# Editing an antibody against DinB

The target is the damage-inducible protein DinB from Bacteroidota.

Target sequence: MLQDLFSYNQDSNQRLIQAFIENRDQVTPKSIELMSHIINAHHIWNARIGQHKPDFGVWHIHNISDFLALDTSNHENTGIILDQSNLESVLEYKNSRGQFFQNKVSDILFHIINHSTYHRGQIAYDFRLNGVEPIVSDFIFYKR

Starting antibody Fv, numbered sequentially along each chain: VH: EVTLKESGPALVKPTQTLTLTCTFSGFSLSTSAASLGWIRQPPGKALEWLANIALADLKFYNPSLKNRLTISKDTSKNQVVLTMTNMDPVDTATYYCARGVLRIFDVWGQGTMVTVSS VL: DIQMTQSPSSLSASVGDRVTITCLASEDIYRGLAWYQQKPGKAPKLLIYAADDLESGVPSRFSGSGSGTDYTLTISSLQPEDFATYYCQQSYADSATFGGGTKVEIK

All structures and effects described here are computed predictions, and none has been confirmed by experiment.

Step 1. L:A50L, in CDR-L2, was computed to be favorable. (H: and L: mark the antibody's heavy and light chains, and residues without a prefix are the target's.) The alanine had only grazed target H60, whereas the leucine lay against the ring of F56 in a target loop. Elsewhere, H:L55 gained a contact with S73. In these surroundings, covering an aromatic ring with a larger nonpolar side chain may have supplied the gain. The variant became the running best.

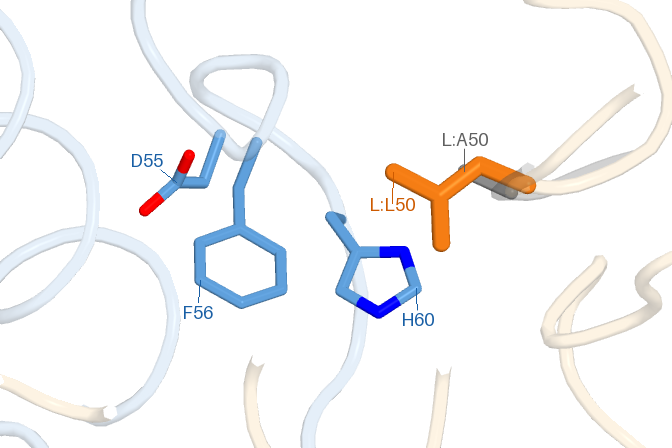
L:A50L beside target D55, F56 and H60, with the old side chain in gray, the new one in orange and the target's residues in blue. These views use one predicted model apiece and draw its polar contacts as dashes; the discussion ignores those that don't recur across predictions.

Step 2. L:A93D, in CDR-L3, brought a large predicted loss. Both side chains made only marginal contact with target N63, but the neighbors suffered: L:Y92 and L:D94 lost their hydrogen bonds to N63, and H:A33 lost its backbone hydrogen bond to S73. A new negative charge right beside L:D94 may have disturbed the loop and shifted the antibody on its site. The edit was dropped.

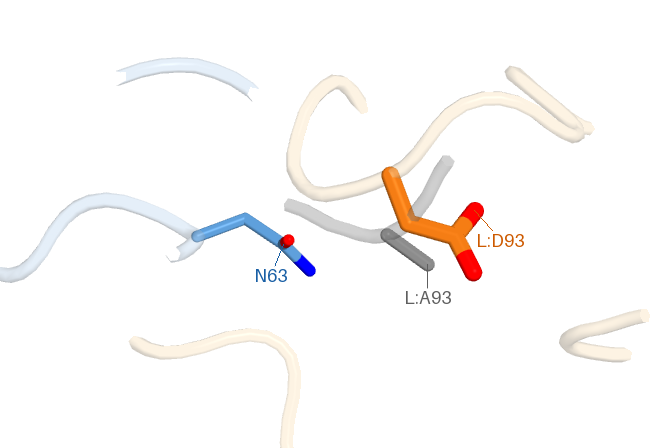
L:A93D with target N63.

Step 3. H:S30K, in CDR-H1, left the ranking about where it was. Serine sat at the fringe of the interface near target E76, and so did lysine. The opposite charges formed no salt bridge in the model, perhaps because a flexible lysine at the rim is as comfortable in water. The running best kept its serine.

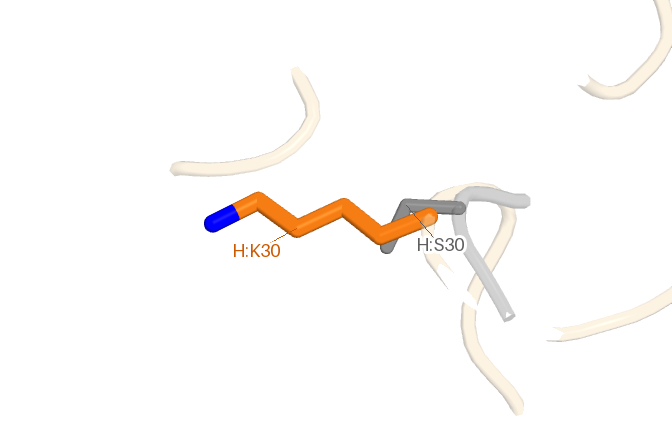
The old and new side chains of H:S30K.

Step 4. For L:Y30T, in CDR-L1, the predicted effect was strongly negative. The tyrosine had rested against target I61, and the threonine variant could not be placed on the target with confidence. A short, branched side chain probably could not replace the ring's broad contact with the isoleucine, though there was no reliable structure to check this against. The tyrosine stayed.

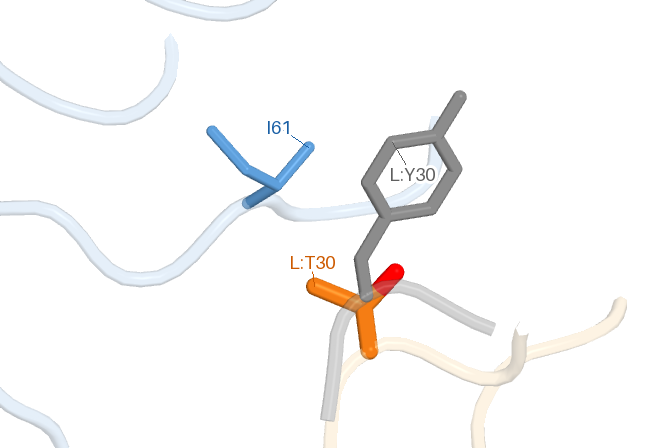
L:Y30T with target I61.

Step 5. H:S32A/L:Y49R, in CDR-H1 and the light-chain framework, was computed to be roughly neutral. Alanine, like serine, only brushed target S73. The arginine gave up the tyrosine's hydrogen bond to K53 and made just a glancing contact with D55. Meanwhile, L:D53 formed a salt bridge with K53, and H:L55 came away from S73. These gains and losses may have canceled out, and neither edit was carried forward from this step.

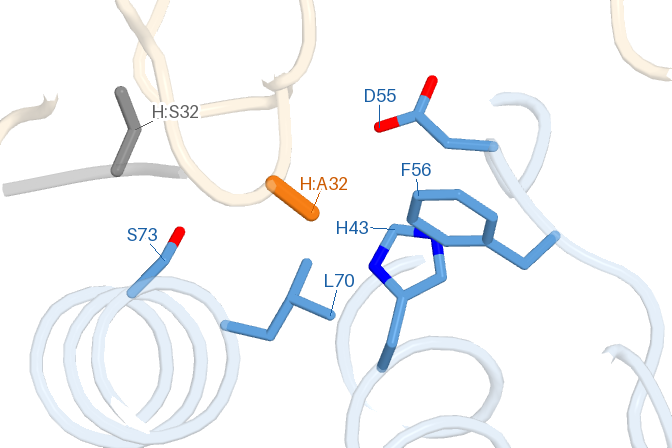
H:S32A, with the old binder laid onto the new pose and target H43, D55, F56, L70 and S73 drawn.

Step 6. H:L102Y, in CDR-H3, ranked far worse. The leucine had nestled against D66 and L70, a turn apart on a target helix, while the tyrosine variant yielded no trustworthy model of the complex. A longer, rigid ring with a polar tip may not fit a spot that suits leucine. The edit was discarded.

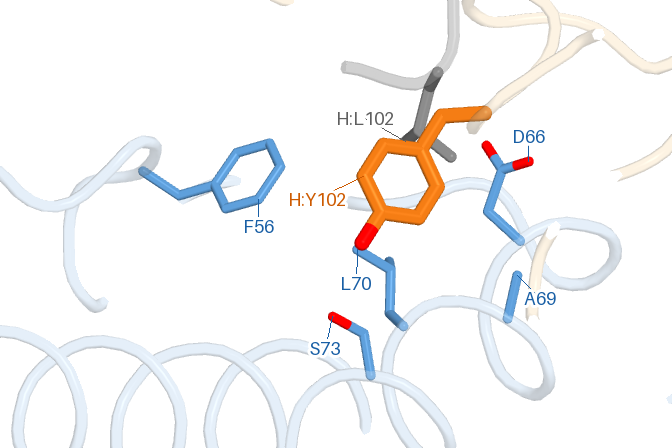
H:L102Y among target F56, D66, A69, L70 and S73.

Step 7. H:K59N/H:V101F made no appreciable predicted difference. In CDR-H2, neither the lysine nor the asparagine had a consistent contact with the target. In CDR-H3, the valine had lain against D55 and F56, and the phenylalanine met L70 instead. The salt bridge from L:D53 to K53 appeared again, but H:A33 and H:L55 lost their contacts with S73, and L:Y49 lost its hydrogen bond to K53. The pair seemed to trade one set of contacts for another, and the running best was unchanged.

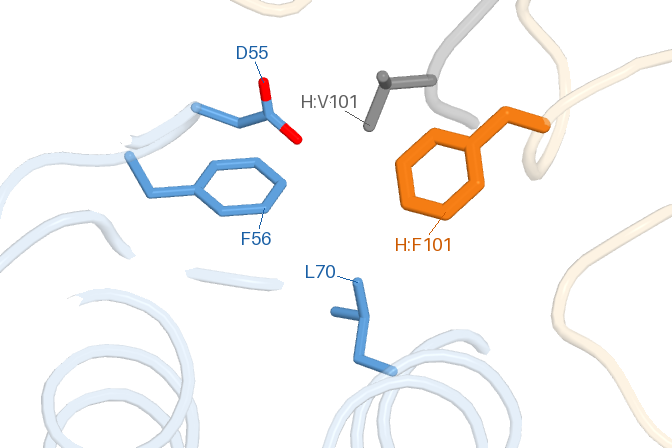
H:V101F with target D55, F56 and L70.

Step 8. H:T31N/L:Y49R produced a predicted gain. In CDR-H1, threonine had only skimmed target E76 and N77, whereas asparagine hydrogen-bonded to S73 and N77. Its amide can both donate and accept hydrogen bonds, which suits this polar stretch of helix. In the framework, the tyrosine's hydrogen bond to K53 gave way to a salt bridge from arginine to D55. L:D53 also paired with K53, and H:S32 gained a backbone hydrogen bond to E76, although H:L55 left T72 and S73. The richer polar network plausibly explains the gain, but neither edit was tested alone, so the credit belongs to the pair. Both entered the running best.

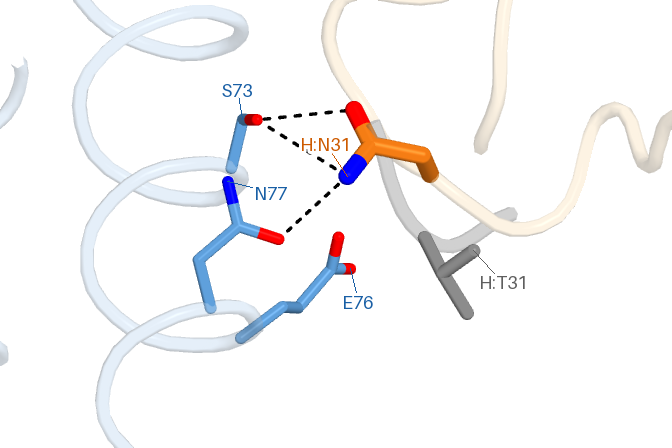
H:T31N with target S73, E76 and N77.

Step 9. H:L102S/L:Y30F was computed to be highly unfavorable. The leucine had covered target D66 and L70, and the tyrosine I61, but the variant had no dependable placement from which to read new contacts. Serine removes most of leucine's nonpolar surface, while phenylalanine removes only tyrosine's hydroxyl. The first is the bigger chemical change, yet either or both could have caused the loss. Neither was kept.

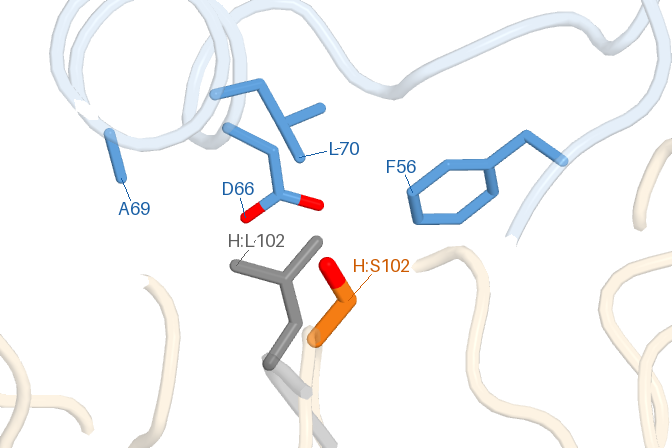
H:L102S, with the variant laid onto the earlier design's pose beside target F56, D66, A69 and L70.

Step 10. With L:L50R, the design ranked worse. The arginine kept the leucine's contact with target F56 and also lay against D55, forming a salt bridge. H:A33 gained packing with A69, and H:L55 with L68 and T72. However, H:V101 lost F56, H:S32 lost its backbone hydrogen bond to E76, and the bridge from L:D53 to K53 broke. Since L:R49 already paired with D55, another arginine next door may have crowded the site and cost more than it added. The edit was not adopted.

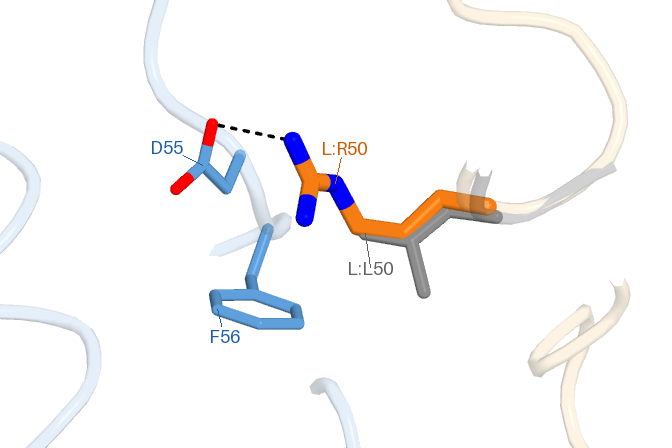
L:L50R near target D55 and F56, with the old binder laid onto the new pose.

Step 11. H:L102V/H:R103K, both in CDR-H3, had a negative predicted effect. Valine still touched target D66 but met F56 in place of L70. Lysine hardly reached D66, where arginine had made a salt bridge. Elsewhere, H:L55 settled against A69 and T72, and L:D94 lost its hydrogen bond to N63. Both edits preserve chemical class while shortening the side chain, so reach and shape probably matter here, though their separate effects are unknown. The running best retained leucine and arginine.

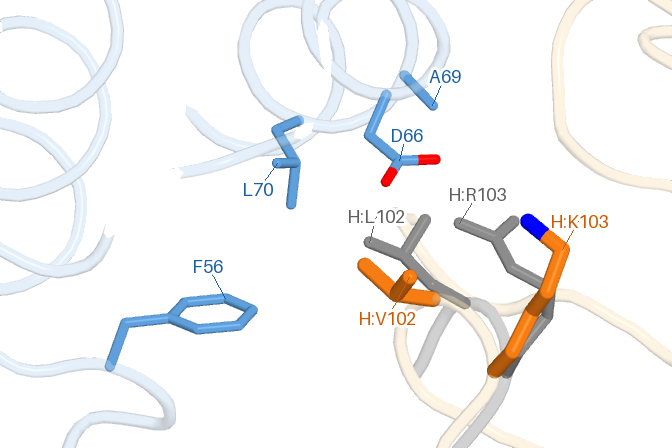
H:L102V/H:R103K with target F56, D66, A69 and L70.

Step 12. H:S32A, this time alone, ranked about level with the running best. The serine now lay against target A69, T72 and S73 and hydrogen-bonded to E76. Alanine kept the contacts with T72 and S73 and lost the rest. The bonding to E76 may have been worth little because water can also satisfy an exposed glutamate. The serine was left in place.

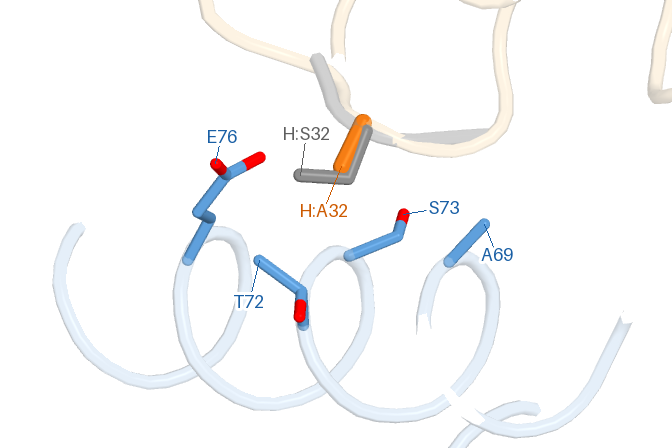
H:S32A with target A69, T72, S73 and E76.

Step 13. The predicted effect of H:S30P/H:N31P, in CDR-H1, was close to nil. H:P30 lost the serine's faint contact with target E76, and H:P31 merely brushed S73 and N77, to which the asparagine had hydrogen-bonded. The backbone hydrogen bond from H:S32 to E76 also disappeared. The contacts do not explain why these losses cost so little. The prolines were not carried forward.

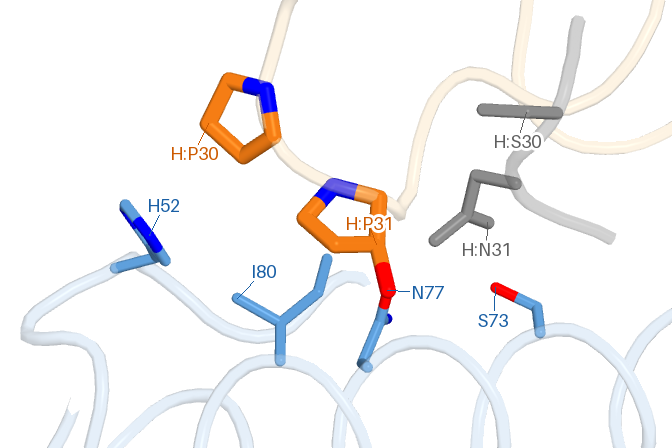
H:S30P/H:N31P near target H52, S73, N77 and I80, with the old binder laid onto the new pose.

Step 14. L:L50A, which reversed step 1, was computed to be favorable. The leucine's packing against target F56 gave way to a slight touch on H60, and L:D94 lost its hydrogen bond to N63, so the contacts alone do not account for the gain. The surroundings had changed, however: leucine was favored next to L:Y49, and alanine next to L:R49. One possibility is that a small neighbor leaves that arginine more room to pair with D55, which would also fit the loss in step 10. The edit was kept.

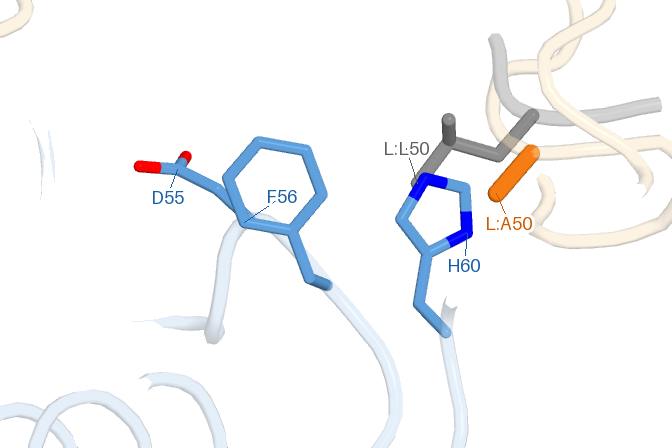
L:L50A with target D55, F56 and H60.

The best design overall came from step 14: VH: EVTLKESGPALVKPTQTLTLTCTFSGFSLSNSAASLGWIRQPPGKALEWLANIALADLKFYNPSLKNRLTISKDTSKNQVVLTMTNMDPVDTATYYCARGVLRIFDVWGQGTMVTVSS VL: DIQMTQSPSSLSASVGDRVTITCLASEDIYRGLAWYQQKPGKAPKLLIRAADDLESGVPSRFSGSGSGTDYTLTISSLQPEDFATYYCQQSYADSATFGGGTKVEIK

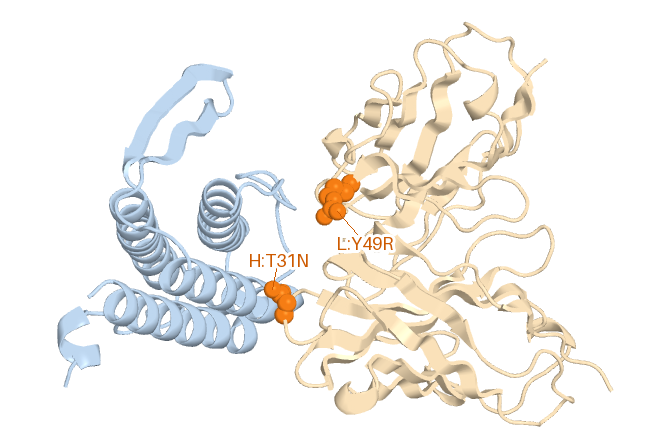
The whole final complex, with the target in pale blue, the binder in pale orange and the side chains that differ from the start as orange spheres.

This design differed from the start only by H:T31N/L:Y49R, yet it ranked far better, and its interface was modelled with confidence.

For this target, the predictions favor a binder that covers the nonpolar side chains and pairs with the charges around them. The packing comes from leucine at H:102 against D66 and L70, tyrosine at L:30 against I61, and valine at H:101 against D55 and F56, the last of which appeared more tolerant of change. The charge pairs call for arginine at H:103 facing D66, arginine at L:49 facing D55, and aspartate at L:53 facing K53. With L:R49 present, a small alanine is preferred at L:50. Hydrogen bonds from L:L54 to K53, L:Y92 to N63 and L:D94 to S65 complete the light-chain side. H:N31 and H:S32 offer polar partners to S73 and E76, although variants without those bonds ranked about as well.

The predictions argue against tyrosine at H:102, threonine in place of the ring at L:30, aspartate at L:93 and another arginine beside L:R49. They also suggest caution about shortening H:L102 or H:R103, which was tried only in paired edits but gave a predicted loss each time.